The target is a PRD domain-containing protein from Erysipelotrichaceae.

Target sequence: MDFTERLNLYLEGGMIQPDDVADVQAIITMFDQKYHIVLQEENADTFIAHLCAAFGRSATGEEVEPLPPEVKAELEGLDSYPQSLQMLKDVMAATRNRLNPTEQDYALLHINNLIARLAEGCGN

Starting nanobody, numbered sequentially along the chain: QLQLVESGGGLVQAGGSMRLSCAASGSIGNYMMGWHRQAPGKQRELVAAIIKGLTGSDDSVKGRFTISRDNTKNTVYLQMNSLKVEDTAVYYCARDADGYDVDYYWGQGTQVTVSS

Predicted complex (target, then binder):
């Protein structure tokens, strides 16, 4: 399932704007073309939902709680962390650098989970 | 760890109304909250979402379902009006993750059955 229904719900509710929809679509295209990862509701619904919520918070200057220090330390210790930092750079470029440091940490968490799911599919 | 508990489901006649509640054990602040539903043999689908005072609903329920919240009670509601048989499903409340899991925080679900 693609994200059309989800993005339309958020857009019509005013939670995101047309430029945000374009940014999400650019992220989806970038993951497919550069990393050969097809983002779908089945594997990335929480990632897309989080990005859309983060765009809304960025527009109003609102924040969520930082990642717990122990979770952030675990994330930084993953073998996939350097790869996820590169993917985050591409996400930041696609989203016009609108994610604050806390939102970037959450994006990294989602990206590392996506990498882990792919590794399980290949390495099993 | 955040816990979500749905309530308010049950049996209702088509055309009727029902209000679901989702009590959270912690703050729902600036996180997106949502109601999802899963009909038999179908995938779970997003029905309505709320962040702060902004709300959206799926086209299949637009004009009939309204999501709302009460921050003083850490509770999210789904008001369902003009219910149809196709609205029959288990309804789940969800909140965006806070870093201990990349999945949503999910409640246990509450059954809504719409009889003709």
């Amino acid at each position: 399932m693609d994200f059309t229904e989800r993005l339309n719900l958020y857009l019509e509710g005013g939670m995101i704007q047309p430029d945000d929809v374009a940014d999400v679509q650019a992220i989806i295209t970038m993951f497919d073309q550069k990393y050969h990862i097809v983002l779908q509701e089945e594997n990335a619904d929480t990632f897309i939902a989080h990005l859309c919520a983060a765009f809304g918070r960025s527009a109003t200057g609102e924040e969520v709680e930082p990642l717990p220090p122990e979770v952030k330390a675990e994330l930084e210790g993953l073998d996939s962390y350097p790869q996820s930092l590169q993917m985050l750079k591409d996400v930041m470029a696609a989203t016009r650098n609108r994610l604050n440091p806390t939102e970037q940490d959450y994006a990294l968490l989602h990206i590392n989970n996506l990498i882990a799911r792919l590794a399980e599919g290949c390495g099993n | 760890q955040l816990q979500l508990v749905e309530s308010g489901g049950g049996l209702v006649q088509a055309g009727g109304s029902m209000r679901l509640s989702c009590a959270a054990s912690g703050s729902i602040g600036n996180y997106m909250m949502g109601w999802h539903r899963q009909a038999p043999g179908k995938q779970r689908e997003l029905v309505a979402a709320i962040i702060k005072g902004l709300t959206g609903s799926d086209d299949s329920v637009k004009g009939r379902f309204t999501i709302s919240r009460d921050n003083t009670k850490n509770t999210v509601y789904l008001q369902m009006n003009s219910l149809k048989v196709e609205d029959t499903a288990v309804y789940y409340c969800a909140r965006d993750a806070d870093g201990y899991d990349v999945d949503y925080y999910w409640g246990q679900g509450t059954q809504v059955t719409v009889s003709s």

All structures and binding changes here are computed predictions, not laboratory measurements.

## Design 1: Met32 and Gly53

Q: What happens when the binder takes Met32 to Leu in CDR1 and Gly53 to Glu in CDR2?

A: The design ranks better. Met32 rests against target Tyr10 and Ala53, while the shorter, branched leucine keeps only Tyr10. Position 53 has no lasting contact as either residue. Leucine may offer a less flexible hydrophobic surface to the tyrosine ring, but neither mutation is tested alone. Both carry forward into the running best.

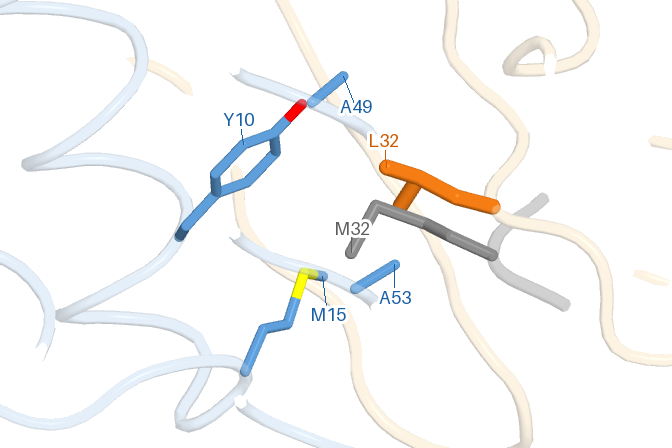
Met32 to Leu, with the old side chain gray, the new one orange, and target Tyr10, Met15, Ala49 and Ala53 blue. Each close-up shows one of several predicted models, with close polar atoms joined by dashes; the description keeps to bonds found in a majority of the models.

## Design 2: Leu54 and Ser57

Q: How do Leu54 to Phe and Ser57 to Gly, both in CDR2, fare?

A: Predicted affinity is far lower. Leu54 lies against target Met15, whereas phenylalanine only grazes target Gly13, and glycine gives up serine's faint touch on target Leu9. Binder Gln43 and Leu46 also lose contact with target Glu42 and Tyr10, respectively. A poorly fitting phenyl ring, a looser backbone or both could be responsible.

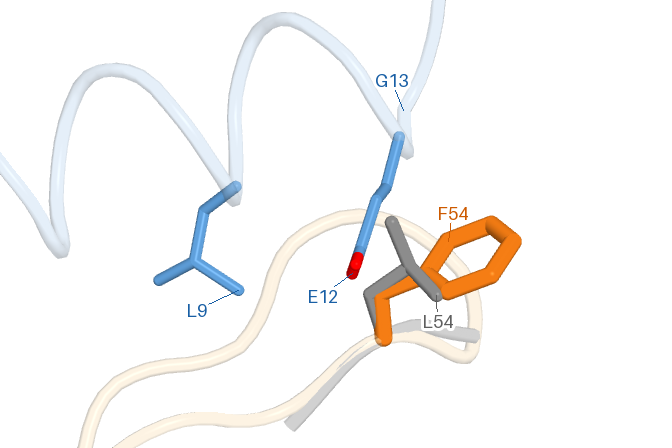
Leu54 to Phe near target Leu9, Glu12 and Gly13, with the old binder overlaid on the new pose.

## Design 3: Leu32 and Tyr104

Q: What about Leu32 to Phe in CDR1 with Tyr104 to Ser in CDR3?

A: This pair ranks far worse. In the running best, Leu32 meets target Tyr10, while Tyr104 hydrogen-bonds to target Arg6 and leans on Asp45 and Thr46. The variant cannot be placed reliably on the target, so there are no new contacts to explain the drop.

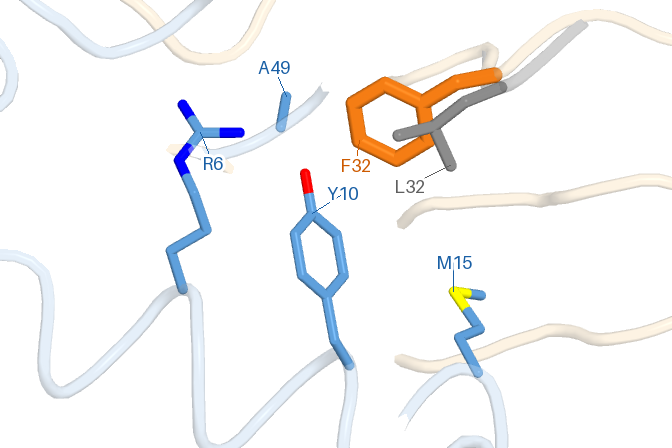
Leu32 to Phe, overlaid on the earlier pose, near target Arg6, Tyr10, Met15 and Ala49.

## Design 4: Ile51 and Gly99

Q: What comes of Ile51 to Leu in CDR2 and Gly99 to Pro in CDR3?

A: The change is computed to be favorable. Position 51 stays on target Met15. Gly99 only brushes target His50 and Tyr106, but proline settles against target Arg57 and Val64, plausibly stiffening the loop while adding nonpolar surface.

Elsewhere, binder Ala49 gains target Tyr10, binder Ala97 gains target Ala49, and binder Asp96 forms a salt bridge with target Arg6, although binder Tyr100 and Val102 give up contacts. The credit cannot be divided, and both mutations join the running best.

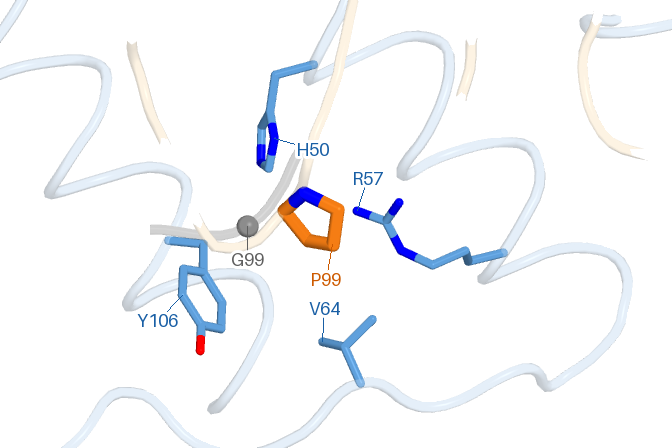
Gly99 to Pro among target His50, Arg57, Val64 and Tyr106.

## Design 5: Ala49

Q: What does Ala49 to Val, in the binder's CDR2, do on its own?

A: It is computed to be strongly unfavorable. Valine touches target Tyr10 and Met15 just as alanine does, but the surroundings shift. Despite some new contacts, binder Leu46 loses target Tyr10, and binder Pro99 leaves target Arg57 and Val64 for Tyr106. There is probably too little room for two more methyl groups, and alanine stays.

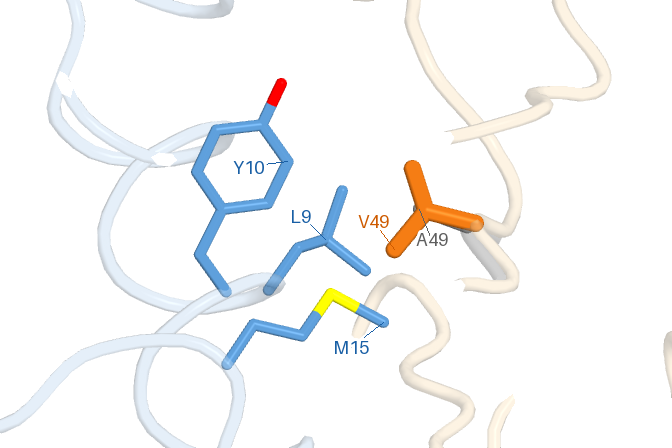
Ala49 to Val beside target Leu9, Tyr10 and Met15.

## Design 6: Leu54 and Ser57

Q: How does CDR2 respond to Leu54 to His with Ser57 to Tyr?

A: Predicted affinity is about the same. Histidine keeps leucine's contact with target Met15, adds Gly14 and hydrogen-bonds to the backbone of Gly13. Tyrosine, like serine, hardly reaches target Leu9. Binder Val102 gains backbone hydrogen bonds while binder Ala49 loses target Tyr10, among other shifts, so gains and losses may cancel. Neither mutation is kept.

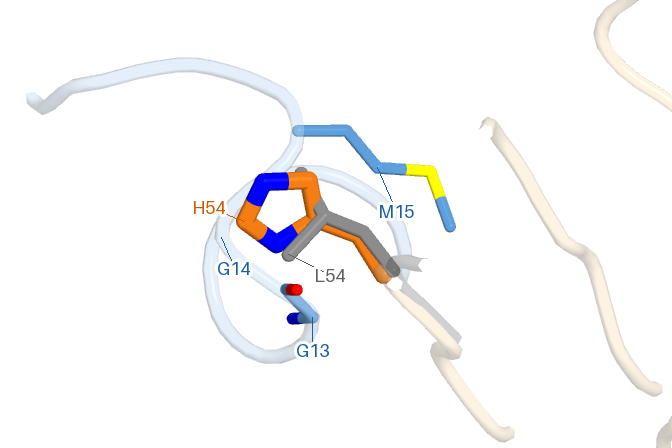
Leu54 to His beside target Gly13, Gly14 and Met15.

## Design 7: Leu54 and Asp58

Q: Where do Leu54 to Gln and Asp58 to Ala, also in CDR2, leave the design?

A: It ranks about level with the running best, which stands. Glutamine preserves the contact with target Met15 and hydrogen-bonds to the backbone of Gly14. Alanine removes a negative charge near target Glu5 and just grazes Leu9. Both changes look chemically helpful, so the contacts do not explain the flat result.

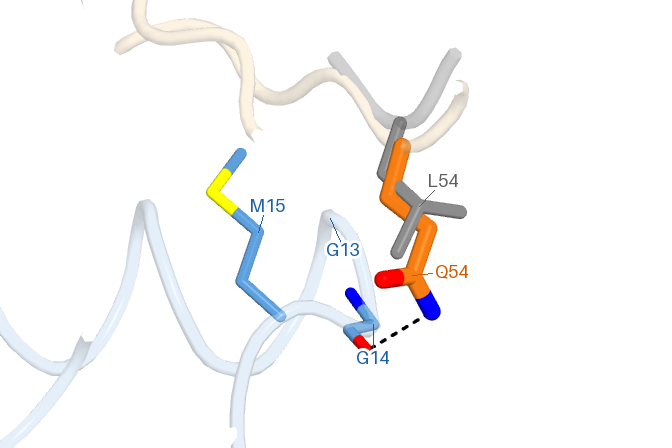
Leu54 to Gln alongside target Gly13, Gly14 and Met15.

## Design 8: Lys52 and Asp58

Q: What is the effect of Lys52 to Arg and Asp58 to Leu in CDR2?

A: The pair is computed to be roughly neutral and is not kept. Arginine maintains lysine's salt bridge to target Glu62. Leucine rests against target Glu5, where aspartate puts two negative charges close together. That repulsion seems to cost little, perhaps because water screens it.

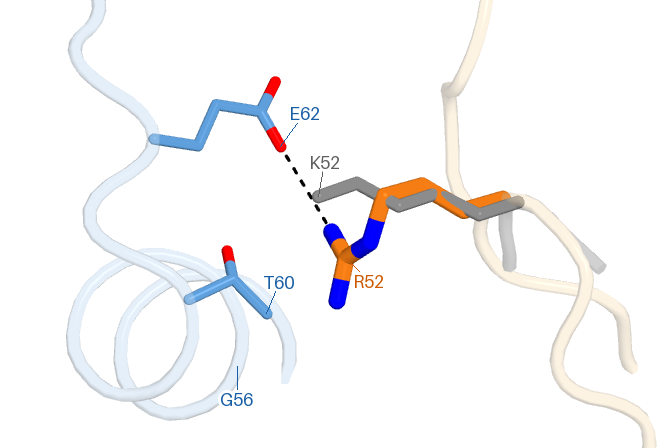
Lys52 to Arg near target Gly56, Thr60 and Glu62.

## Design 9: Asp103

Q: How does Asp103 to Thr in CDR3 compare?

A: The ranking is essentially unchanged, and aspartate stays. Neither side chain holds a steady contact with the target in this pose, which probably explains why removing the charge matters so little.

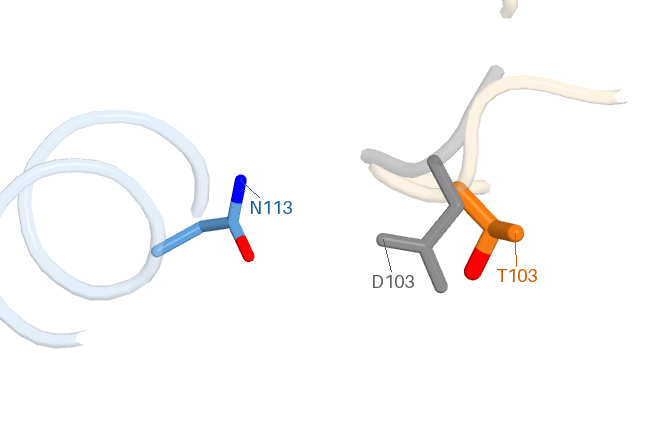
Asp103 to Thr, shown with target Asn113.

## Design 10: Ser57

Q: What follows from Ser57 to Ile in CDR2?

A: Predicted affinity holds about steady. Both residues merely skim target Leu9, so the added hydrophobic surface apparently finds little to bury itself against. The running best keeps serine.

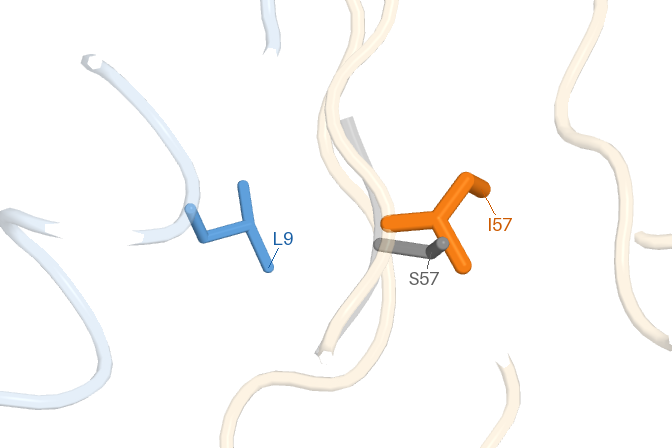
Ser57 to Ile near target Leu9.

## Design 11: Ile50 and Asp101

Q: How do Ile50 to Phe in CDR2 and Asp101 to Ser in CDR3 perform?

A: The design ranks about the same and is set aside. Before and after, position 50 makes only glancing contact with target Met15, as does position 101 with target His110. A few contacts shift elsewhere, but both side chains appear peripheral.

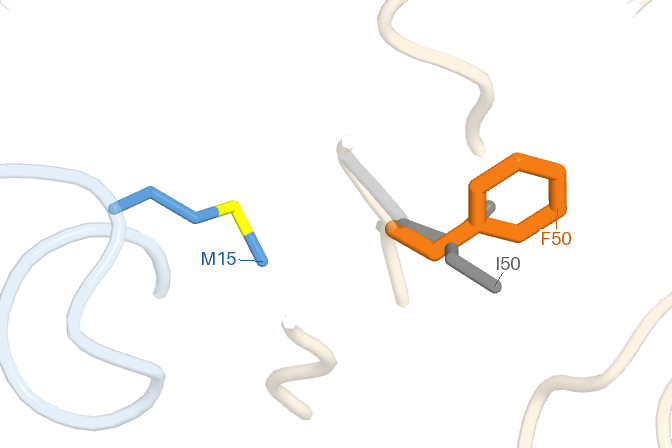
Ile50 to Phe near target Met15.

## Design 12: Lys52 and Asp96

Q: What happens with Lys52 to Ser in CDR2 and Asp96 to Trp in CDR3?

A: Predicted affinity falls sharply. Serine reduces the salt bridge with target Glu62 to a hydrogen bond. Tryptophan gives up the salt bridge with target Arg6 and presses on target Thr46 and Ala49, while binder Leu46 and Ala49 both lose target Tyr10. Lost charge pairing, added bulk or both may be to blame, and the pair is dropped.

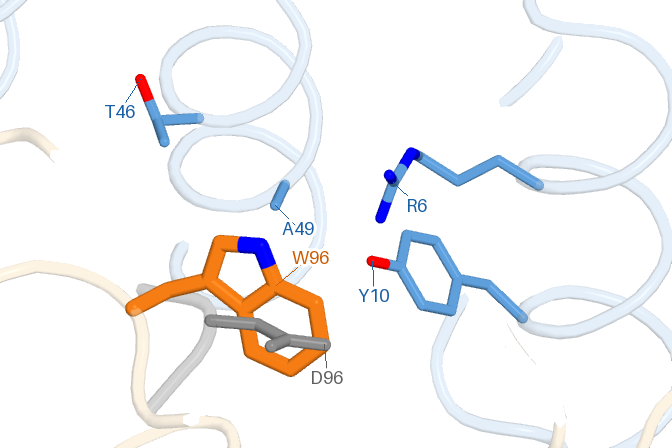
Asp96 to Trp near target Arg6, Tyr10, Thr46 and Ala49, with the old binder overlaid on the new pose.

## Design 13: Thr55 and Pro99

Q: What about Thr55 to Leu in CDR2 with Pro99 to Trp in CDR3?

A: The result ranks far worse than the running best. Position 55 brushes target Gly13 and Met15 either way. Tryptophan trades proline's contacts with target Arg57 and Val64 for Tyr106, and binder Gln43, Ala97 and Tyr100 each lose a contact. A disturbed CDR3 is a plausible cause, though an effect from position 55 cannot be excluded.

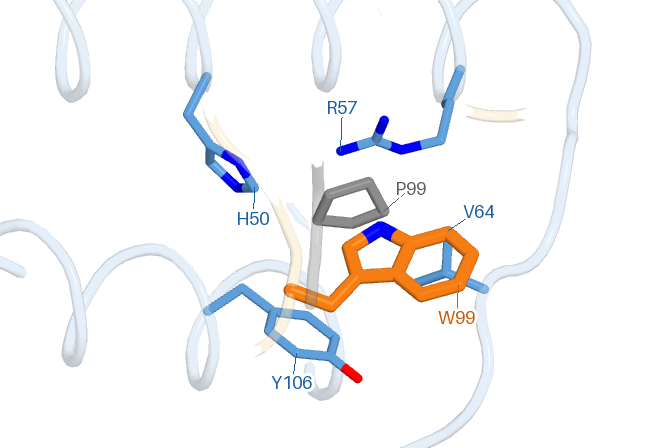
Pro99 to Trp among target His50, Arg57, Val64 and Tyr106.

## Design 14: Val102 and Tyr104

Q: How does CDR3 take Val102 to Leu together with Tyr104 to Pro?

A: The computed effect is close to neutral. Leucine retains target Leu109 and His110 but loses Asn113. Proline keeps target Thr46, without tyrosine's contact with Asp45 or hydrogen bond to Arg6. Binder Asp96 also loses its salt bridge to Arg6, suggesting that polar bonds to this arginine are dispensable. Neither mutation carries forward.

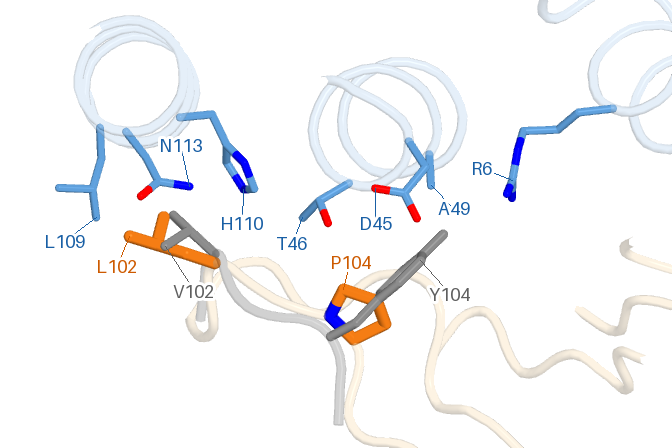
Val102 to Leu and Tyr104 to Pro, with target residues including Arg6, Thr46, Leu109 and His110.

## Design 15: Ala97

Q: What does Ala97 to Pro in CDR3 do?

A: Predicted affinity is higher, making this the running best. Alanine sits against target Ala49, whereas proline meets target Val64 and Tyr106. Binder Asn30 in CDR1 gains contacts with target Arg57, Glu62 and Glu63. Binder Asp96 switches its salt bridge from target Arg6 to Arg57, and binder Pro99 moves to target Pro68 and Tyr106. Proline's restricted backbone may favor a loop shape that seats both CDRs better.

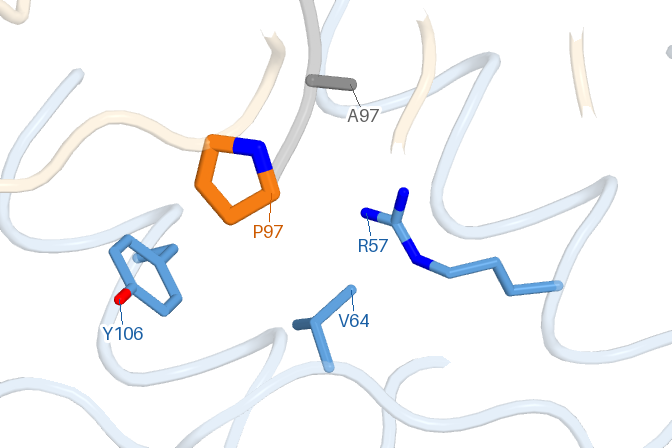
Ala97 to Pro near target Arg57, Val64 and Tyr106, with the old binder overlaid on the new pose.

## Design 16: Ala49

Q: How does Ala49 to Tyr in the binder's CDR2 fare?

A: It ranks far worse and is discarded. Alanine tucks against target Tyr10 and Met15. With tyrosine the binder adopts a different pose, the new side chain lying against target Glu5, Arg6 and Leu9 and hydrogen-bonding to the backbone of Arg6. As with valine, the original site seems too tight for a larger residue.

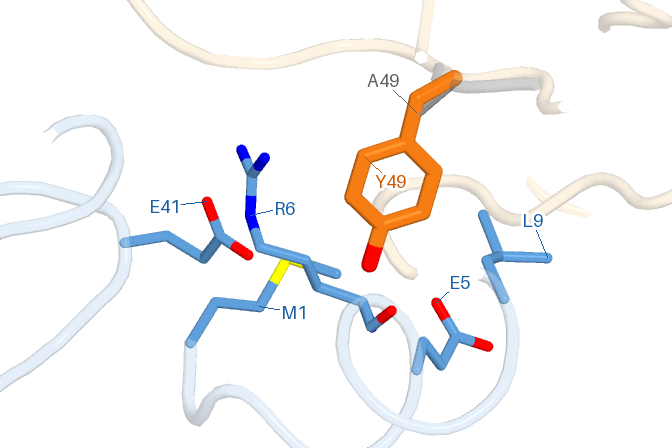
Ala49 to Tyr near target Glu5, Arg6 and Leu9, with the old binder overlaid on the new pose.

## What this target wants

The overall best is design 15, which carries Met32 to Leu, Ile51 to Leu, Gly53 to Glu, Ala97 to Pro and Gly99 to Pro. It ranks far better than the start, and its interface is predicted with confidence.

Final sequence: QLQLVESGGGLVQAGGSMRLSCAASGSIGNYLMGWHRQAPGKQRELVAAILKELTGSDDSVKGRFTISRDNTKNTVYLQMNSLKVEDTAVYYCARDPDPYDVDYYWGQGTQVTVSS

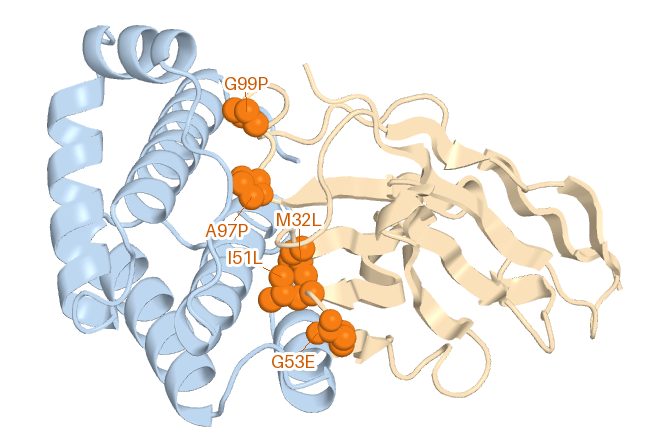
The final complex, with the target pale blue, the binder pale orange and the mutated side chains as orange spheres.

The predictions favor compact hydrophobic side chains around target Tyr10 and Met15, supplied by binder Leu32, Leu46, Ala49 and Leu51. Position 49 should stay small, since valine and tyrosine are each strongly unfavorable alone. At position 54, leucine, histidine and glutamine all reach target Met15 in similarly ranked designs, while the design with phenylalanine loses that contact and ranks far worse.

In CDR3, they favor prolines at 97 and 99, facing target Val64, Pro68 and Tyr106, though only Pro97 is tested alone. Nonpolar surface continues with binder Tyr100 on target Pro68 and Val71, and valine or leucine at 102 on target Leu109 and His110. The best design also pairs a positive residue at 52 with target Glu62 and binder Asp96 with target Arg57, with binder Asn30 hydrogen-bonding to both partners.

The predictions offer little reward for changing binder positions 50, 57, 58, 101 or 103 in the ways tried. They warn most against added bulk within the interface: every design placing a large aromatic at 32, 49, 96 or 99 ranks far worse, although only at 49 is that mutation isolated.